Mutating a minibinder against an Erysipelotrichaceae DUF1653 domain-containing protein

Target, the DUF1653 protein or one domain of it: MDREIIAGKLYRHFKGNVYLIDGIGMDADNNAQVVLYRDVRQPNRTWVRSYDEFISEVDREKYPDVKQHYRFEEIPGVDESNIGKACLGCRKILQCLEIEESGCQYSMA

Starting binder, 78 residues: GILSDQEVFDIVEIFYHKNEDATDKEFIQNFVQLLKTYSKKDRERIEKGRTKFLRARANDQKKADKFIKRLIKAVKEN

Computed backbone of the complex, before any changes:
């Protein structure tokens, strides 16, 4: 199935980290698409990675038993609107996003 | 000169991100090679900075302690 990386959505790396997609860009010099993203627990650094590398699959030779198909997979049902400014960088943000979907603190207002 | 606290944090943060897909064995091997490029004093600071970085990511404390033990052993062997 073809996949599209969507700005404002959250993606889980197969080792567990969660990233917010800030945007999709284009390198002005070589026309390559890039993904701009931040670790939701450490939002002070913006990462940039080629689009093709971001959408790539888990290396099955190294990880035959990992159930996630892609290195980064969208977390359904949540996006940046579920994250208040005070929650980005919070140690509990993953628990809020995964455990209390209907009662998450940054959506409780 | 001696690395600042921010430089140490950046070194560790970048290393962890670059090696996010790495197996434990690959990670340890790559980290030992990274440390070899630094002085003994800066090496010790980077090791301490790794602990601070892991706490900031809210990683399992048991996993962090186990990793530190493996790292110390690998550095001594090289």
């Amino acid at each position: 199935m073809d996949r599209e990386i969507i700005a404002g959505k959250l993606y889980r790396h197969f080792k567990g980290n969660v990233y917010l997609i800030d945007g999709i860009g284009m390198d002005a010099d070589n026309n390559a698409q890039v993904v701009l993203y931040r670790d939701v627990r450490q939002p002070n650094r913006t990462w940039v990675r080629s689009y093709d590398e971001f959408i790539s699959e888990v290396d099955r030779e190294k990880y035959p038993d990992v159930k996630q198909h892609y290195r980064f997979e969208e977390i359904p049902g949540v996006d940046e609107s579920n994250i208040g400014k005070a929650c980005l960088g919070c140690r509990k943000i993953l628990q809020c996003l995964e455990i209390e979907e209907s009662g998450c603190q940054y959506s409780m207002a | 000169g001696i690395l600042s606290d921010q430089e140490v944090f950046d070194i560790v943060e970048i290393f962890y991100h670059k090696n996010e897909d790495a197996t434990d064995k690959e990670f340890i091997q790559n980290f030992v090679q990274l440390l070899k490029t630094y002085s003994k004093k800066d090496r010790e600071r980077i090791e301490k900075g790794r602990t601070k970085f892991l706490r900031a990511r809210a990683n399992d404390q048991k996993k962090a302690d186990k990793f530190i033990k493996r790292l110390i052993k690998a550095v001594k062997e090289n």

The site centred on target strands carrying H13, N17, Y19, Y37 and W47, bordered by loops bearing K15, R41, Q42, R45, K62 and Y63. The binder met it with helix 1, the following loop and parts of helices 2 and 3. Every structure and outcome here came from computational prediction, not from an assay. Each mutant was compared with the parent sequence, meaning the best design up to that point.

The first mutant combined N19→D, T23→F, F53→S and R57→Y. Binder N19 had no steady contact, loop residue T23 bonded through the backbone to target Y63, F53 rested on target Q42, and R57 touched target N17, R41 and Q42. The predicted interaction lost much of its strength. No reliable pose emerged, so no single mutation could be blamed.

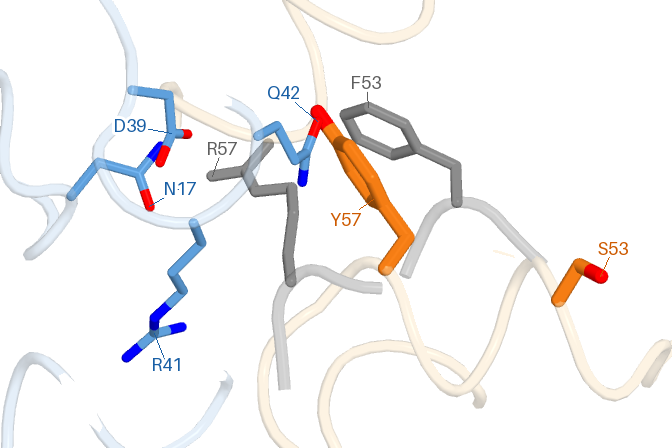
R57→Y and F53→S on the parent's pose near target N17, R41 and Q42, with old side chains gray, new ones orange and target residues blue. In every panel, a dashed line is a polar contact in that particular model; only those that persist from model to model count as bonds in the text.

H17→F and A22→I came next. Binder H17, in helix 1, hydrogen-bonded to target Y19 and Y37 and lay against W47, while A22 made backbone bonds to target K15 and Y63. The mutant was predicted to associate far less readily than the parent sequence. Its placement was uncertain, but phenylalanine cannot make histidine's hydrogen bonds, and isoleucine may have crowded the loop.

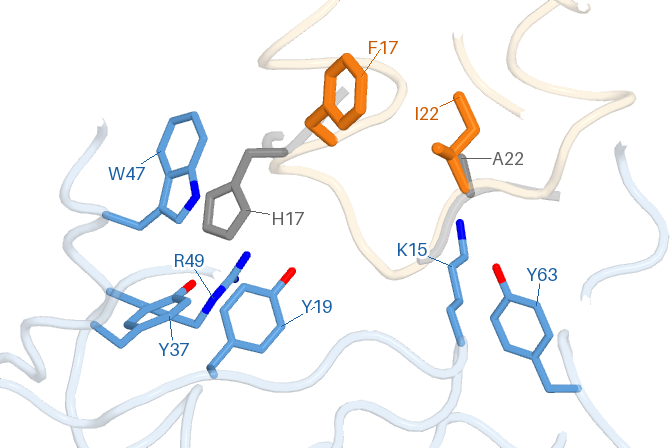
H17→F and A22→I with target K15, Y19, Y37 and Y63.

N19→Y and F53→M changed a helix 1 residue with no regular partner and the helix 3 ring lying on target Q42. With both applied, predicted binding went down sharply. The mutant had no dependable pose, and the few contacts at stake did not explain so large a loss.

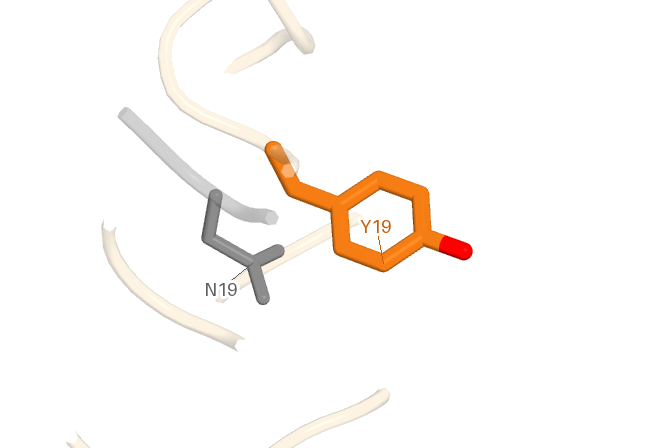
N19→Y on the parent's pose, with no target residue close enough to draw.

D10→F, E20→M, E26→M and F53→N replaced three acids and that same ring. Binder D10 and E26 formed salt bridges with target R45 and K62, and E20 hydrogen-bonded to target K15, N17 and Y19. The mutations made predicted binding much weaker. No convincing complex formed, plausibly because greasy side chains could not satisfy those charged and polar partners.

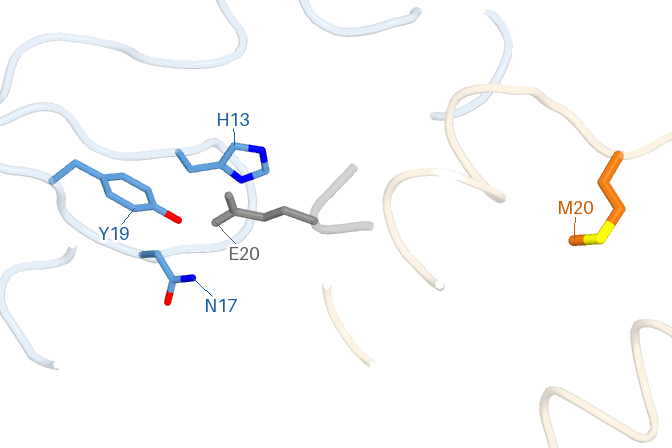
E20→M on the parent's pose, with target H13, N17 and Y19.

E13→M and H17→R both lay in helix 1, where E13 paired with target R45 and leaned on W47, and H17 bridged the two target tyrosines. The parent sequence was predicted to be much the better binder. Methionine kept the packing without the salt bridge. Arginine held target Y19 and reached D39 but lost Y37, suggesting that a new charge pair was a poor substitute for histidine's fit.

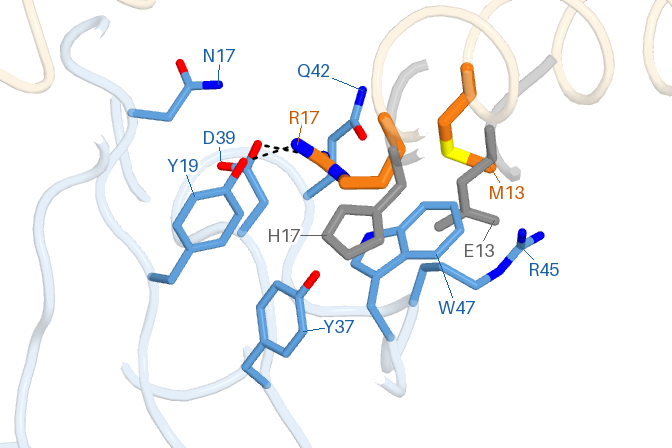
H17→R and E13→M with target Y19, Y37, D39, R45 and W47.

E13→M was also paired with H17→W, again replacing the partners of target R45 and the tyrosines. The modelled interaction lost considerable strength. Tryptophan bonded to target Y37 and packed against W47 and R49 but let go of Y19, and binder E20 lost its bond to target N17. Each replacement for histidine had thus held only one tyrosine, a likely handicap, although E13→M could have contributed both times.

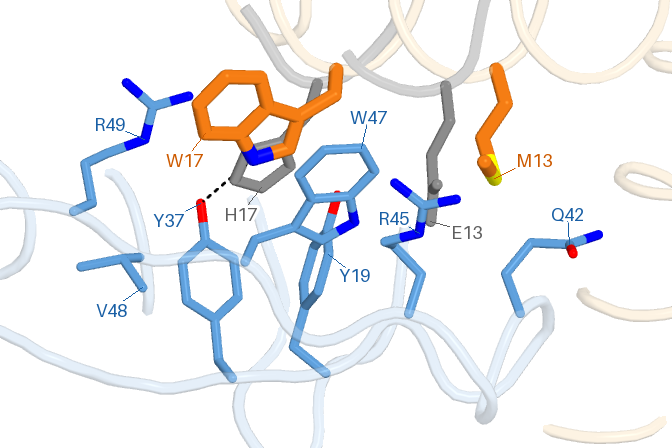
H17→W and E13→M with target Y19, Y37, R45, W47 and R49.

R57→Q and L71→M altered helices 3 and 4. Binder R57 bonded to target N17 and the R41 backbone and lay on Q42, while L71 had no lasting contact. The mutant was predicted to associate more readily and became the parent sequence. Q57 packed against target R41 and hydrogen-bonded to Q42, M71 touched target I83, and binder D60 and Q61 gained contacts with target L94 and R41 respectively. Removing a positive charge beside target R41 may have helped, though the mutations were not separated.

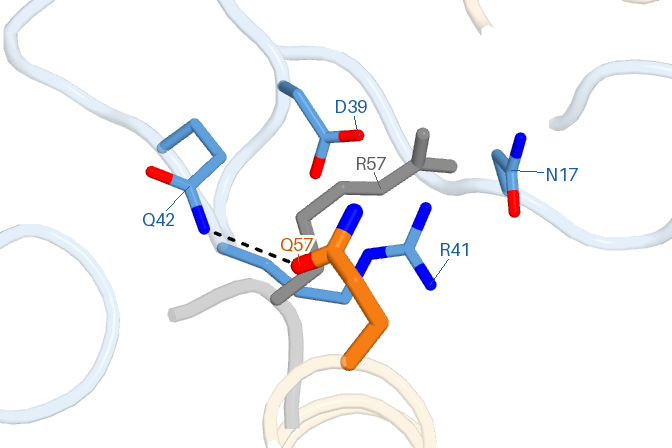
R57→Q with target N17, D39, R41 and Q42.

T23→L and D65→E followed. Binder T23 sat against target K62 and made its backbone bond to Y63, and D65 in helix 4 formed a salt bridge with target R12. Predicted binding dropped steeply with these changes, and no trustworthy pose remained. Leucine may have disturbed the loop, or the longer acid may have misplaced its charge.

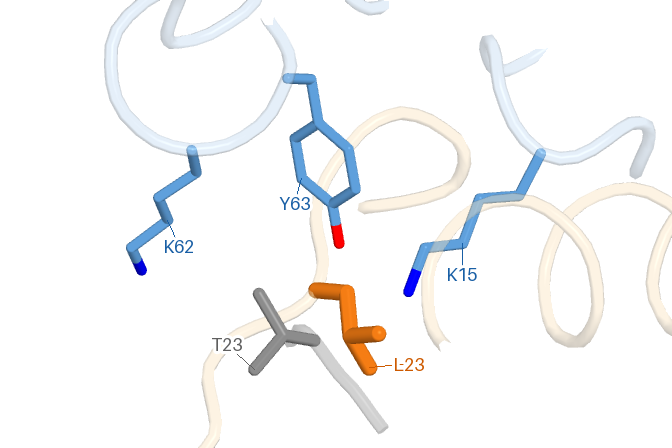
T23→L on the parent's pose, with target K15, K62 and Y63.

D10→H and Q57→E changed the acid paired with target R45 and the amide touching target R41 and Q42. They made modelled binding far weaker. H10 offered only a hydrogen bond in place of the salt bridge. E57 gained a salt bridge to target R41 but lay close to target D39, so repulsion between the acids may have added to the cost.

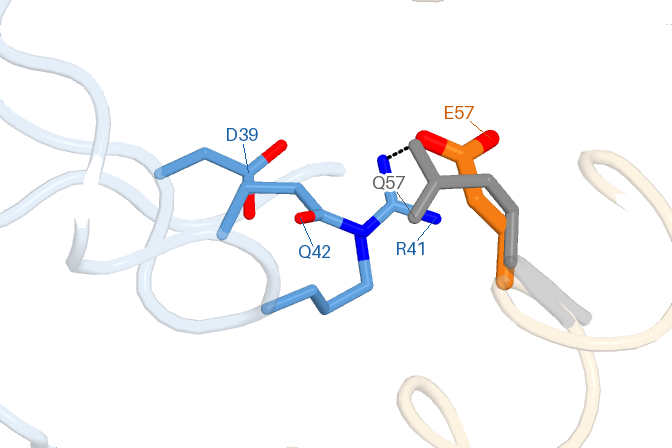
Q57→E with target D39, R41 and Q42.

Another mutant carried H17→L, E20→N, D65→Y and M71→H. Binder H17 and E20 shared target Y19, while D65 and M71 touched target R12 and I83. In the prediction, the parent sequence remained the better binder by a wide margin. The mutant docked differently, with L17 lacking a steady partner and N20 over by target C90, R91 and K92. Losing both links to target Y19 probably helped dislodge it.

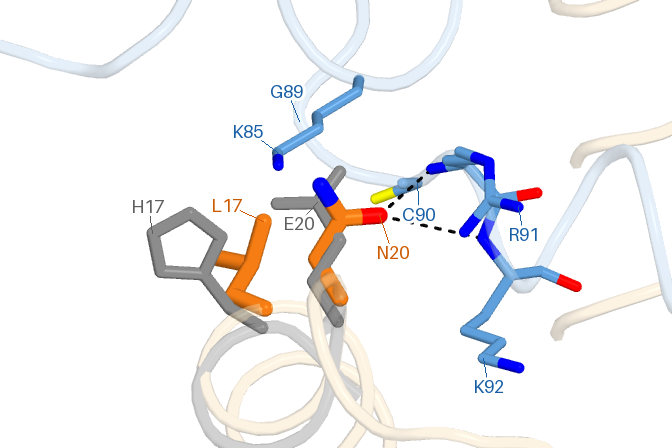
E20→N and H17→L, with the old binder laid onto the new pose, near target C90, R91 and K92.

E20→R, A22→R, Q57→H and I72→L were tried together. Binder E20 and A22 fastened the loop to target K15, Q57 touched target R41 and Q42, and I72 only grazed target I75 and P76. The computed interaction lost a great deal of strength, and the binder could not be placed reliably. Two arginines near target K15 may have brought both crowding and repulsion.

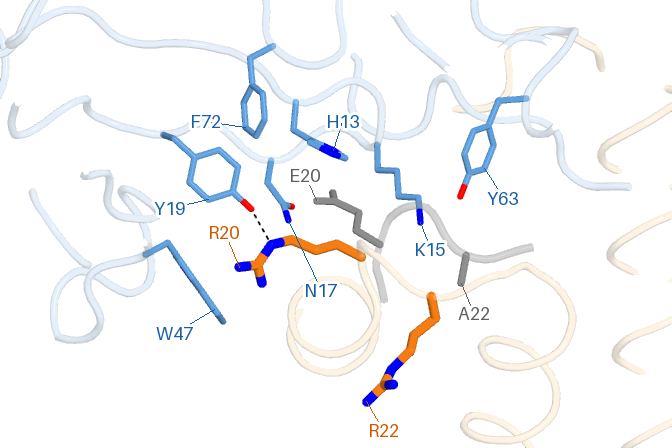
E20→R and A22→R with target H13, K15, Y19 and Y63.

E13→D, E20→K, A22→L and I68→L changed the partner of target R45, the same two loop residues, and a helix 4 residue nestled against target L10, V18 and I75. The mutant was expected to associate much less readily. With no credible pose the cause stayed open, though reversed charge at binder position 20 and added bulk at 22 were again suspects.

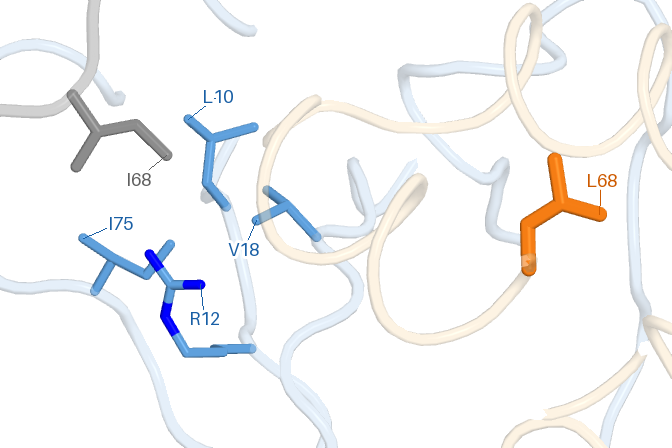
I68→L on the parent's pose, with target L10, V18 and I75.

E13→D was next combined with D60→S, M71→L and I72→K. Binder E13 touched target Q42, R45 and W47, D60 lay on target R41 and L94, M71 met target I83, and I72 made only glancing contact. Predicted binding went down markedly. D13 kept the salt bridge but no longer packed on target W47, S60 missed target L94, the pose shifted, and binder H17 lost its bond to target Y19. Shortening the side chains at 13 and 60 may have loosened the fit.

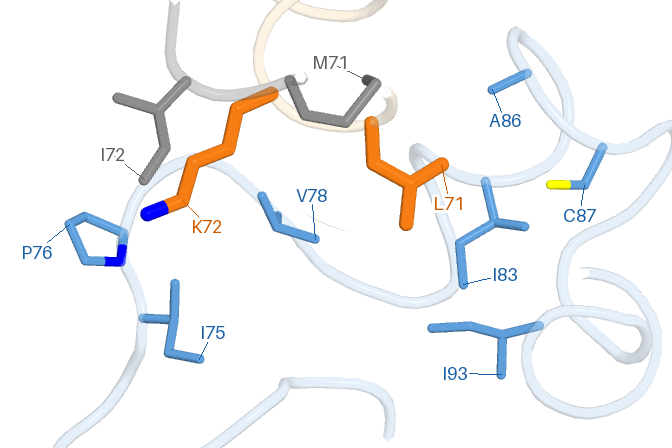
M71→L and I72→K with target I75, P76, V78 and I83.

F9→Y and M71→L changed a helix 1 ring resting on target Q42 and the methionine on target I83. They made predicted binding about the same, and the parent sequence was kept. Y9 only brushed target Q42, L71 met target V78 and N82, and binder H17 lost its bond to target Y19, so that loss alone need not be costly. Restoring leucine with so little effect suggested that R57→Q had supplied the earlier gain, unless F9→Y masked a loss.

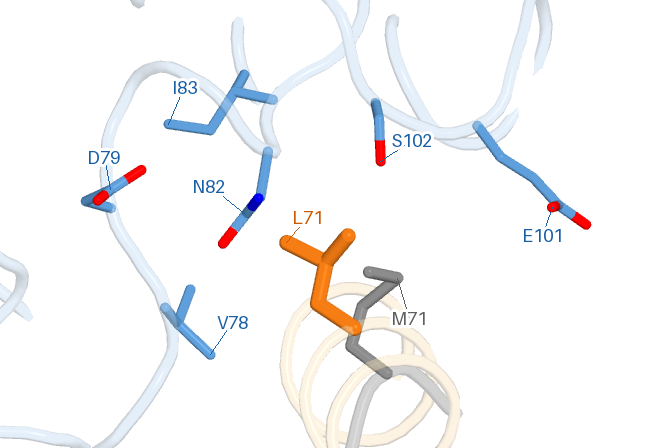
M71→L with target V78, N82 and I83.

E20→T and Q61→L replaced the loop acid that touched target H13, K15, N17 and Y19, and a helix 4 amide bonded to target G16 and R41. The parent sequence was predicted to bind far better. T20 kept only the backbone bond to target K15, and L61 scarcely reached its neighbours. Threonine was probably too short, and leucine's side chain could not hydrogen-bond.

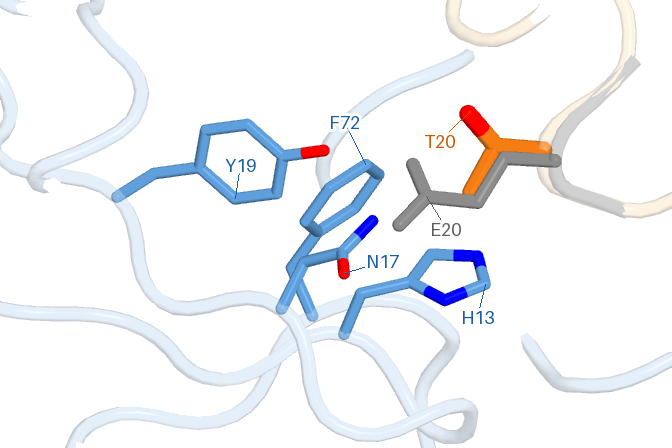
E20→T with target H13, N17 and Y19.

F9→L, E20→Q, Q61→E and V75→L revisited the partners of target Q42, Y19 and R41, along with a valine on target G77. The predicted interaction lost substantial strength. The pose shifted, leaving L9, E61 and L75 without steady contacts. Q20 kept target H13, K15 and Y19 but missed N17, hinting that the carboxylate mattered, although the other losses could equally account for the result.

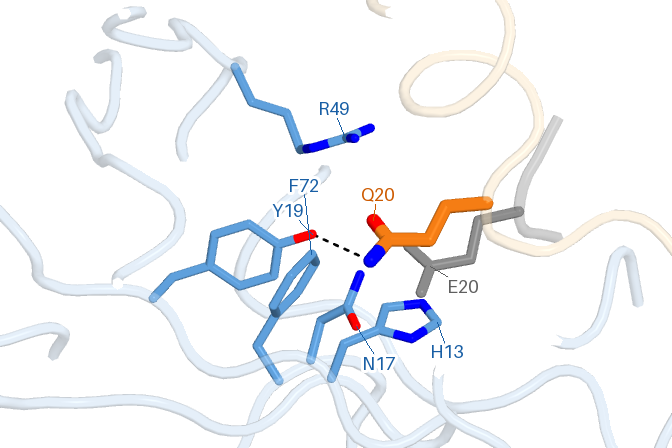
E20→Q with target H13, N17 and Y19.

E26→R and F53→Y altered the helix 2 acid paired with target K62 and a ring that by now just skimmed target Q42. The mutant was predicted to associate far less readily, and it had no well-defined pose. Turning the attraction to target K62 into repulsion was a likely cause, though every mutant replacing binder F53 had fared similarly.

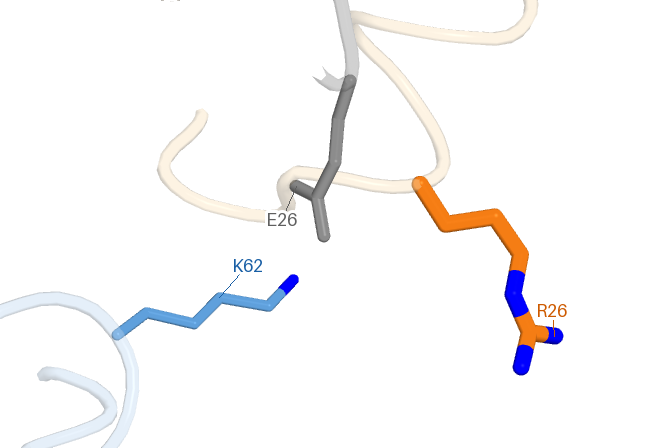
E26→R on the parent's pose, with target K62.

E13→Q, K25→E, A56→F and K63→A were made together. Binder E13 paired with target R45 and packed on Q42 and W47, K25 and A56 had no regular partners, and K63 grazed target E98. Predicted binding went up, and all four mutations were kept. In a shifted pose, Q13 hydrogen-bonded to target N44 and R45 while staying on W47, so the salt bridge appeared dispensable. F56 lay against target R41, Q42 and R91, binder Q57 gained a bond to target D39, and E25 and A63 touched little or nothing. The added aromatic surface and amide bonds plausibly helped, but no mutation was isolated.

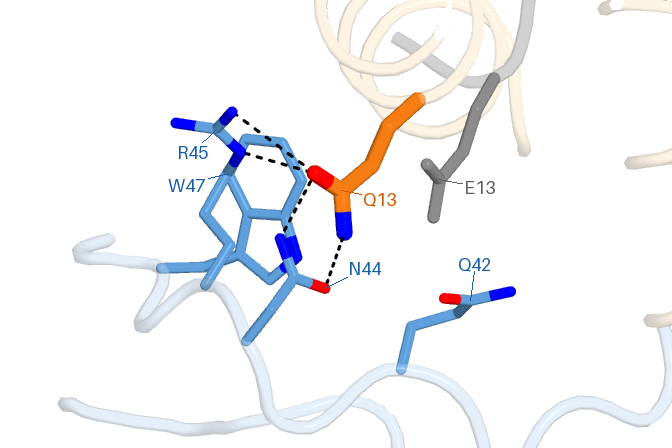
E13→Q with target Q42, N44, R45 and W47.

That mutant was the best design overall. It carried E13→Q, K25→E, A56→F, R57→Q, K63→A and L71→M, and was predicted to bind far better than the starting binder, with a confidently modelled interface.

Final binder: GILSDQEVFDIVQIFYHKNEDATDEEFIQNFVQLLKTYSKKDRERIEKGRTKFLRFQANDQKAADKFIKRMIKAVKEN

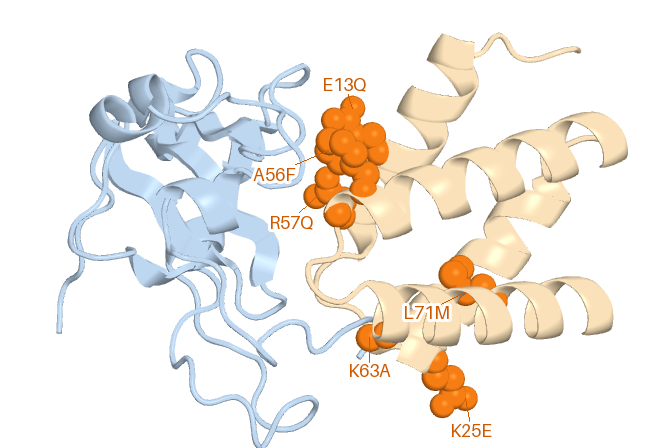
The final complex, with the target pale blue, the binder pale orange and side chains that differ from the start as orange spheres.

Because mutations always came in groups, the preferences at single positions remained inferences. The predictions favored a polar core, with binder H17 bridging target Y19 and Y37 beside W47, and binder E20 bonding to target N17 and Y19. They favored keeping the loop from binder D21 to T23, including the small A22, whose backbone held target K15 and Y63. Acids at binder positions 10, 21 and 26 suited target R45, R71 and K62.

The best predictions also had glutamine at binder position 13, long enough to pack on target W47 while bonding to R45, and a neutral glutamine at 57, between target D39 and R41. Phenylalanines at binder positions 53 and 56 covered target Q42, with F56 extending to R41 and R91, while position 71 appeared to accept either leucine or methionine. The predictions argued against replacing binder H17 or E20, adding bulk at 22 or 23, putting positive charge at 20, 22 or 26, and placing an acid at 57 beside target D39.